The target is acyl carrier protein phosphodiesterase from Marinilabiliaceae.

Target sequence: MNFLAHIYLSGNPGPLMIGNFIADFVKGKQVERFAPEIQDGIRLHRKIDAFTDSHPVVKQSSVRFKPCYQRYSSVVVDVIYDHFLAKNWQQYSPVPLHTYVSQVHTYLLKNYFVLPNRVKGFLPFLIKSRRLENYQHMWGIQKSLSLMANHSSLPAESECGMKIMSEQYAALEKEFKFFFTELRQMVEKELAK

Starting minibinder: MEELVKYHESLLEKHPKQHVINYLIASSESEEEFERILFRLYDNGWLTSDEYRGFFELGKETF

Backbone model:
Amino acid sequence: MNFLAHIYLSGNPGPLMIGNFIADFVKGKQVERFAPEIQDGIRLHRKIDAFTDSHPVVKQSSVRFKPCYQRYSSVVVDVIYDHFLAKNWQQYSPVPLHTYVSQVHTYLLKNYFVLPNRVKGFLPFLIKSRRLENYQHMWGIQKSLSLMANHSSLPAESECGMKIMSEQYAALEKEFKFFFTELRQMVEKELAK
Amino acid sequence: MEELVKYHESLLEKHPKQHVINYLIASSESEEEFERILFRLYDNGWLTSDEYRGFFELGKETF
Repeated sequence: MNFLAHIYLSGNPGPLMIGNFIADFVKGKQVERFAPEIQDGIRLHRKIDAFTDSHPVVKQSSVRFKPCYQRYSSVVVDVIYDHFLAKNWQQYSPVPLHTYVSQVHTYLLKNYFVLPNRVKGFLPFLIKSRRLENYQHMWGIQKSLSLMANHSSLPAESECGMKIMSEQYAALEKEFKFFFTELRQMVEKELAK
Repeated sequence: MEELVKYHESLLEKHPKQHVINYLIASSESEEEFERILFRLYDNGWLTSDEYRGFFELGKETF
């Protein structure tokens, strides 16, 4: 799951960010139970995913992971791209990553009791581990892939995935930077409407 | 401390125990703070002995 990019693209911590953070845990008519700005964040998340899933550069990155992850390679790229966002954070935000993640945690806790039940369940672990900040480290990405394999259909191939990420590091970083520039432009146009 | 305990007691009146204890874990600045408040909630009658032990272990796993 690509948590860091979704919260970053929502601007400052607020209801839009809440919607973008929780979108994968909100199904069907459950969307209607949230405040209008949270619903906008859920819609933004889905537009980001649609843009990402159809992008030729993201497909180029995904092909690199086919030997390890087959049909789940695009899910892995979402996690790998959060690494490059976190590693290069100073190029995307004037707020230090540690401070930004703490601000996000504070805002999520402020709204804790309106979050979906599954989000309430994992949020203590996400906060105490500082998982979003640890995306800047290769070990943090490997840990995230391992956690996903334990709690989803993602194959338990984190060692294979990390080898590819290391061998293709410069190419993946170049692909991320190009893609993320276009994604930020798409989101900027979307929020201006 | 007394303000924090009373705050969480007020949450327990409105929300499921699991959600309130998860919130307490997430919002506590340290494991020691969590354990002190958790014991106070138990001692004040909000938790059974089994619930207290289970939530104490959840804190050990999370911090």

All structures and binding outcomes here are in silico predictions from a model's assessment of the interface, not measurements.

Problem: What follows from three mutations in the binder's helix 2: H to N at position 19, N to M at position 22 and Y to W at position 23?

Solution: Predicted binding is reduced. N19 still meets target K120, and M22 extends from target P124 to G121 and F125, while binder T62 loses P124. W23 keeps target Y112 and F113 but trades packing against L109 for a hydrogen bond to its backbone. No single mutation can be blamed.

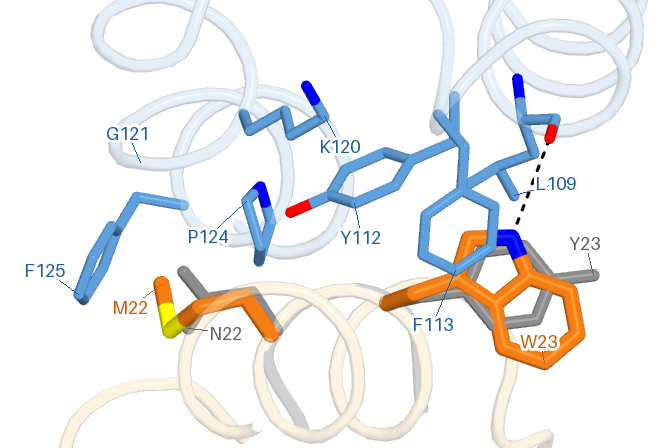
Mutations at binder positions 22 and 23 (old side chains gray, new orange), with target L109, Y112, F113 and P124 in blue. In every panel, a dashed line is a polar contact in that particular model; only those that persist from model to model count as bonds in the text.

Problem: How does Y to V at position 23 fare?

Solution: It scores below the start. Valine retains target Y112 and F113 but loses L109, suggesting that tyrosine's reach matters. New contacts from binder H19 and N22 to Y112 do not compensate.

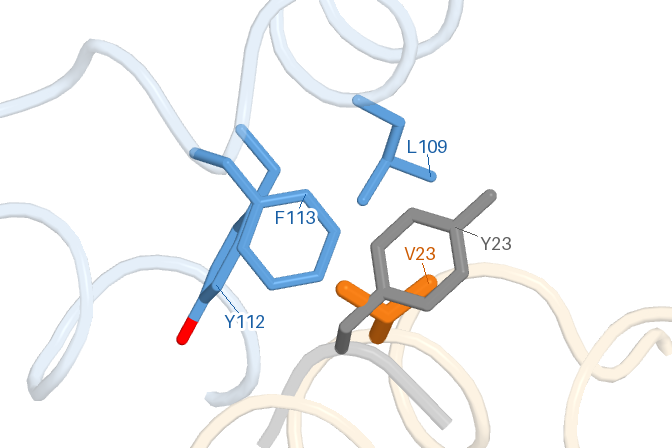
Y to V at position 23, with target L109, Y112 and F113.

Problem: What about R to E at position 36, in helix 3?

Solution: The charge reversal is predicted to be tolerated, but is not kept. Neither side chain makes lasting contact with the target.

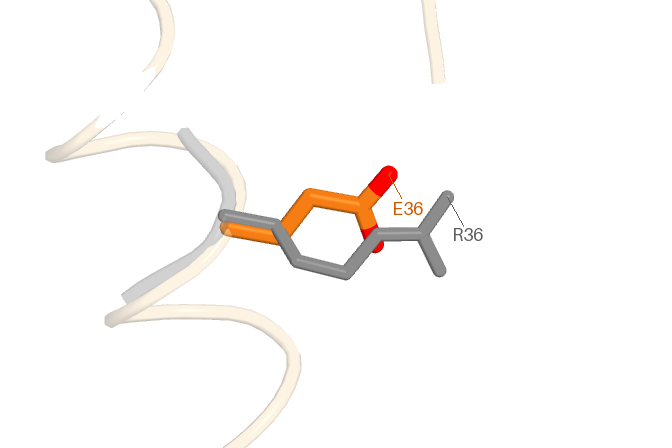
R to E at binder position 36.

Problem: What does A to E at position 26, in helix 2, do?

Solution: It is predicted to be severely damaging. Alanine rests against target P124 and makes a backbone hydrogen bond to K128. A larger, charged side chain may not fit, though the variant cannot be placed reliably enough to tell.

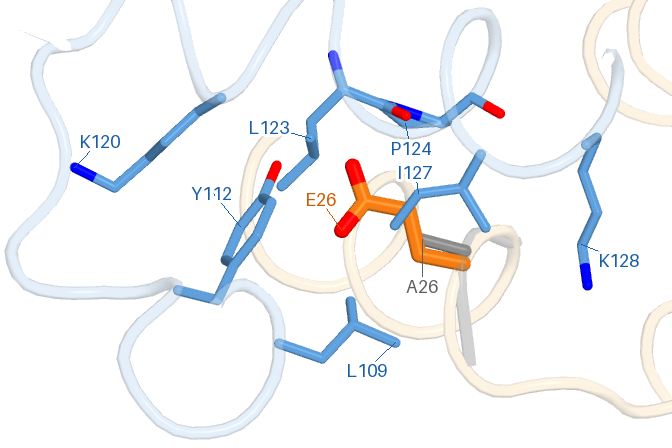
A to E at position 26, overlaid on the earlier pose, with target L123, P124, I127 and K128.

Problem: How does W to R at position 46, in a loop, compare?

Solution: It outperforms the start in silico and becomes the best design so far. Neither residue consistently touches the target, so contacts do not explain the gain.

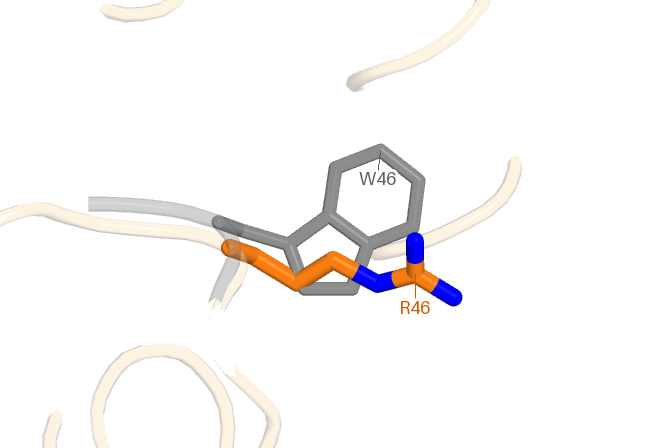
W to R at binder position 46.

Problem: What comes of combining H to L at position 19, Y to V at position 23 and F to Q at position 63, the binder's C-terminus?

Solution: This variant is far less likely to bind, by the model, and has no dependable bound arrangement. The original rings met target K120, the L109/Y112/F113 patch and K128, respectively. Removing all three may cost too much packing.

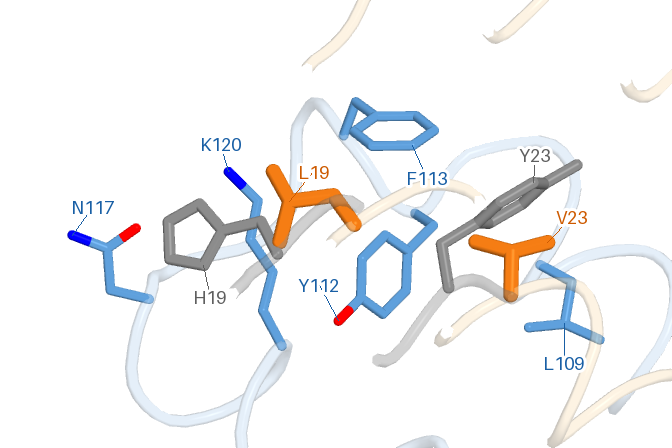
Mutations at binder positions 19 and 23, with target L109, Y112, F113 and K120.

Problem: What happens with T to Y at position 62, in helix 4?

Solution: Predicted binding is essentially unchanged, and threonine stays. Tyrosine covers the same target residues, P124, F125 and K128, while binder I25 loses P124 and A26 loses its hydrogen bond to K128.

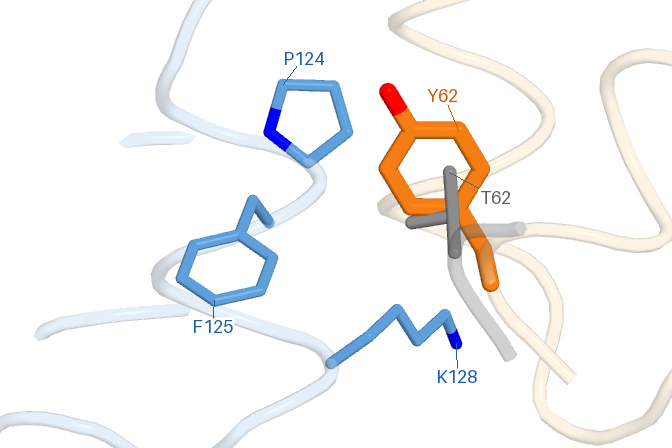
T to Y at position 62, with target P124, F125 and K128.

Problem: How does Y to M at position 23 fare?

Solution: It underperforms the best design so far in silico. Like valine, methionine holds target Y112 and F113 but misses L109. Being hydrophobic is apparently not enough here.

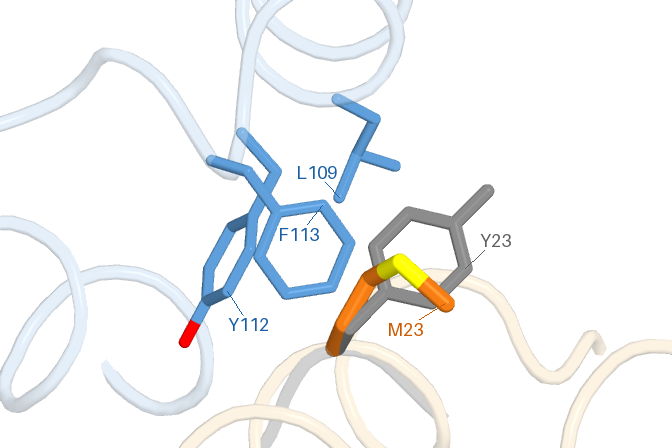
Y to M at position 23, with target L109, Y112 and F113.

Problem: What follows from H to Y at position 15, in a loop, with G to S at position 54 and T to Y at position 62, both in helix 4?

Solution: Predicted binding is improved, and all three are carried forward alongside R46. Y15 lies against target F113, as histidine did, and position 54 still has no stable target contact. Y62 keeps threonine's partners, while binder A26 loses its hydrogen bond. Since Y62 alone was neutral, better aromatic packing at position 15 is a plausible cause, though that mutation is not isolated.

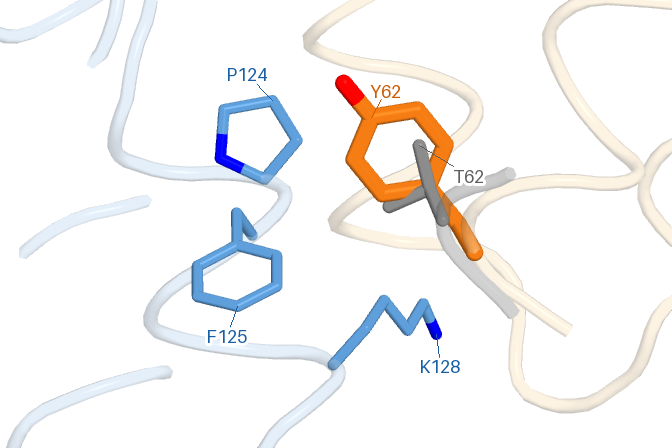
T to Y at position 62, beside target P124, F125 and K128.

Problem: What about E to K at position 57, in helix 4?

Solution: It scores about level with the best design so far and is not retained. Neither charged side chain engages the target steadily.

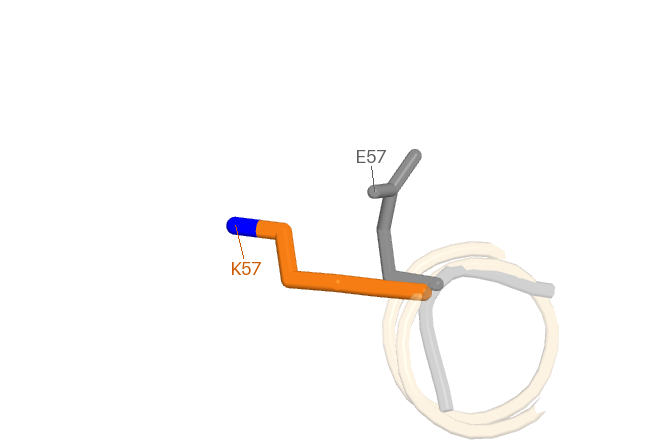
E to K at binder position 57.

Problem: What does F to D at position 63 do?

Solution: It is predicted to be damaging. Phenylalanine leans on target K128, whereas aspartate finds no lasting partner despite its complementary charge. Binder Y62 also loses K128, though it gains a hydrogen bond to the target's G121 backbone, and binder H19 picks up F113. The lysine's hydrocarbon stem seems to serve as a packing surface.

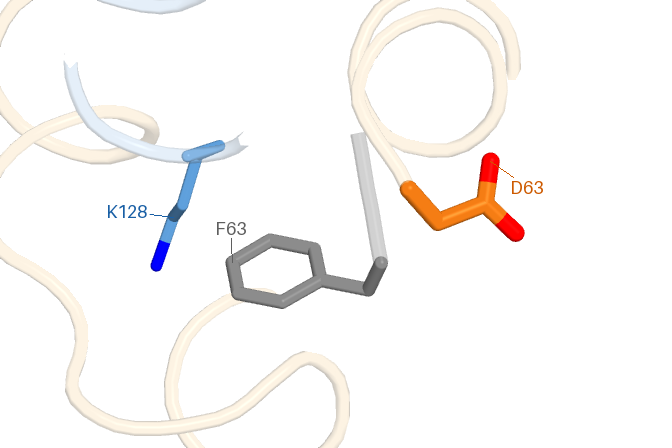
F to D at position 63, with target K128.

Problem: How does Y to I at position 62 compare?

Solution: It is predicted to be advantageous and is kept. Isoleucine preserves contact with target P124, F125 and K128. Binder A26 regains its backbone hydrogen bond to K128, and binder E61 now meets F125. A compact, branched hydrophobe may let these neighbours settle closer.

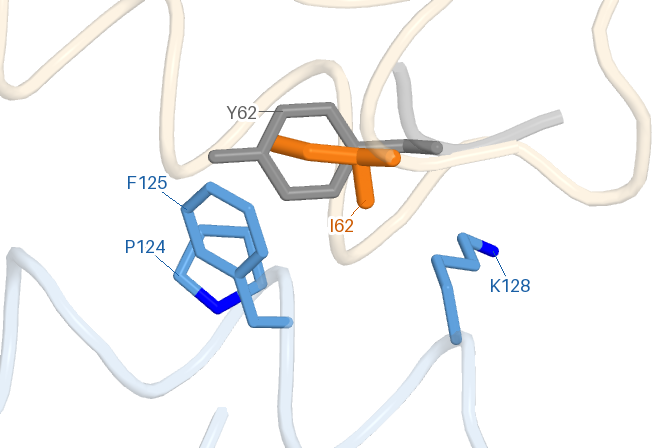
Y to I at position 62, with target P124, F125 and K128.

Problem: What comes of Y to W at position 23, S to N at position 27, also in helix 2, and F to W at position 63?

Solution: The variant scores far below the best design so far, and its placement is uncertain. Previously, Y23 covered target L109, Y112 and F113, S27 grazed L109, and F63 met K128. All three side chains grow, so crowding is possible.

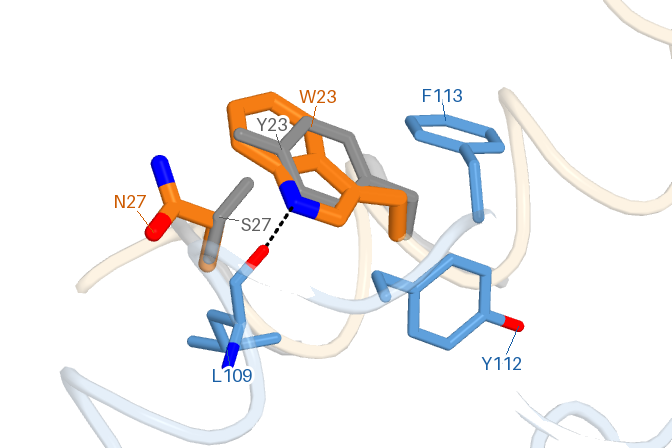
Mutations at binder positions 23 and 27, with target L109, Y112 and F113.

Problem: What happens with Y to R at position 15, H to F at position 19 and I to L at position 62?

Solution: Predicted binding is sharply reduced. R15 still touches target F113, F19 adds target N117 to K120, and binder N22 gains a hydrogen bond to the K120 backbone. However, L62 keeps only target F125, losing P124 and K128, and binder E61 loses F125. Side-chain shape at position 62 may matter, but the three effects cannot be separated.

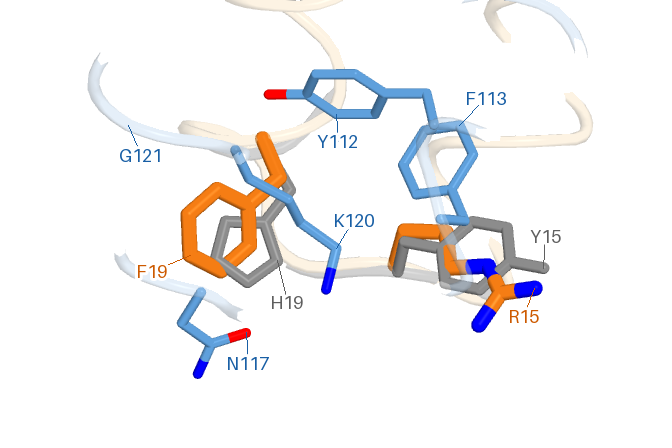
Mutations at binder positions 15 and 19, with target F113, N117 and K120.

Problem: What follows from Y to V at position 15, H to D at position 19 and Y to R at position 23?

Solution: The variant underperforms by a wide margin in silico. D19 gains a salt bridge to target K120 and contact with F113, which V15 also still touches. But R23 keeps only target Y112 and F113, losing L109, and binder V20 loses F113. The ion pair apparently cannot offset replacing two aromatic rings on a hydrophobic patch.

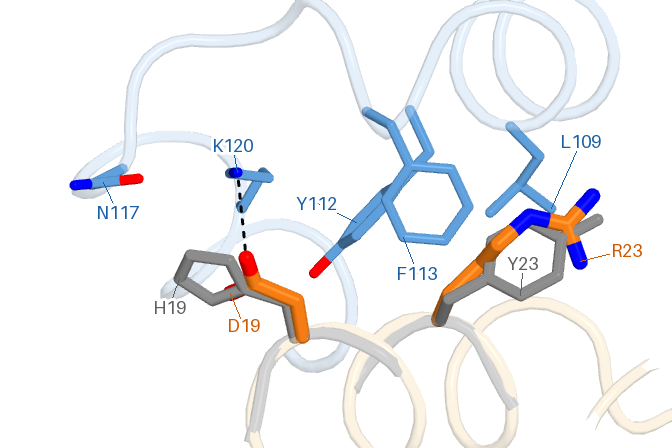
Mutations at binder positions 19 and 23, with target L109, Y112, F113 and K120.

Problem: How does E to Q at position 61, in helix 4, fare?

Solution: It is predicted to be tolerated, though glutamate stays. Glutamine only brushes target F125, where glutamate packed, so neither that contact nor the charge appears essential.

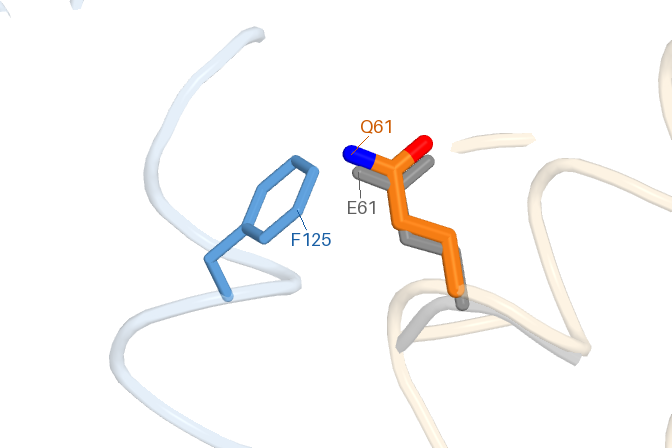
E to Q at position 61, with target F125.

Problem: What about the reversion S to G at position 54?

Solution: Predicted binding is about the same, and serine remains. Neither residue has a persistent target contact. This suggests that the earlier three-mutation gain came from Y15, alone or together with Y62.

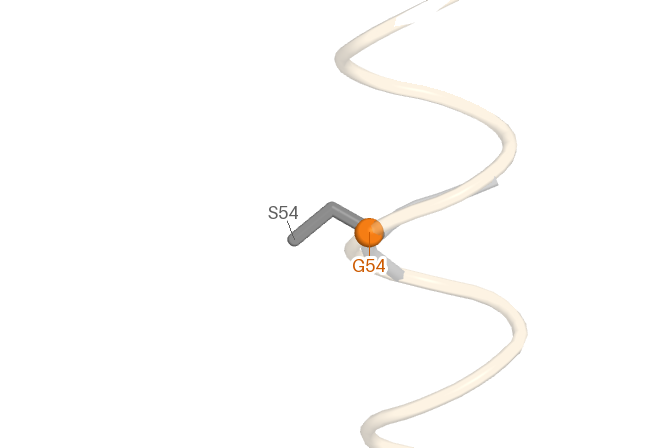
S to G at binder position 54.

Problem: What does L to E at position 11, in helix 1, do?

Solution: The variant is much less likely to bind, by the model. Leucine sits against target F113, which glutamate scarcely reaches. A carboxylate is probably a poor substitute for nonpolar packing beside this ring.

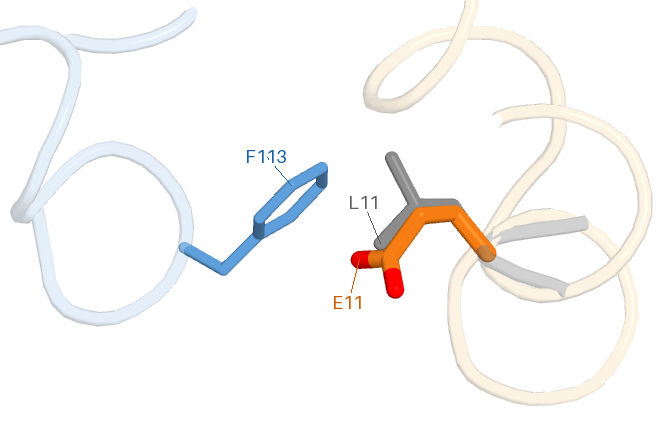
L to E at position 11, with target F113.

The best design overall scores far above the start and has a confidently predicted interface. It carries H to Y at position 15, W to R at position 46, G to S at position 54 and T to I at position 62.

Final sequence: MEELVKYHESLLEKYPKQHVINYLIASSESEEEFERILFRLYDNGRLTSDEYRSFFELGKEIF

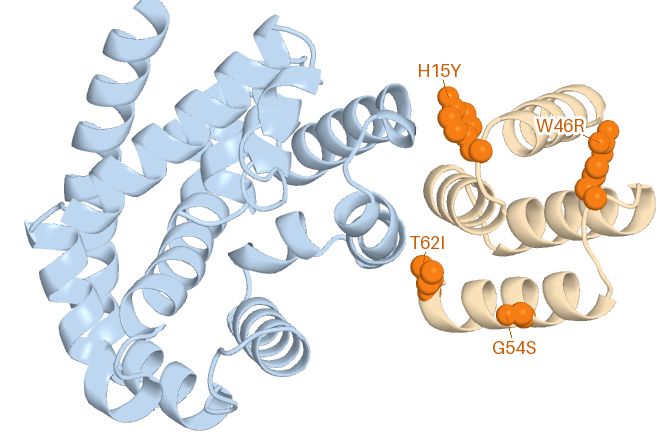
The final complex, with the target pale blue, the binder pale orange and side chains that differ from the start as orange spheres.

The predictions favor a binder that packs closely against two target patches. Around target L109, Y112 and F113, they favor nonpolar and aromatic binder residues: L11, V20, Y23 and probably Y15. Tyrosine suits position 23 best among those tried, apparently because it spans all three target residues. Nearby, binder H19 meets target K120, but it is only replaced in combinations, so its own requirements remain unclear.

Around target P124, F125 and K128, the predictions favor branched, hydrophobic I62, aromatic F63 and small A26 on the binder. These are supported by packing from N22 and I25 and by backbone hydrogen bonds from A26 and S28 to target K128. Outside the interface, binder R46 is favored for reasons the contacts do not reveal, while positions 36, 54 and 57 tolerate the mutations tried. The predictions argue against acidic residues at binder positions 11, 26 and 63, smaller side chains at position 23, and giving up packing for charge complementarity with the target's lysines.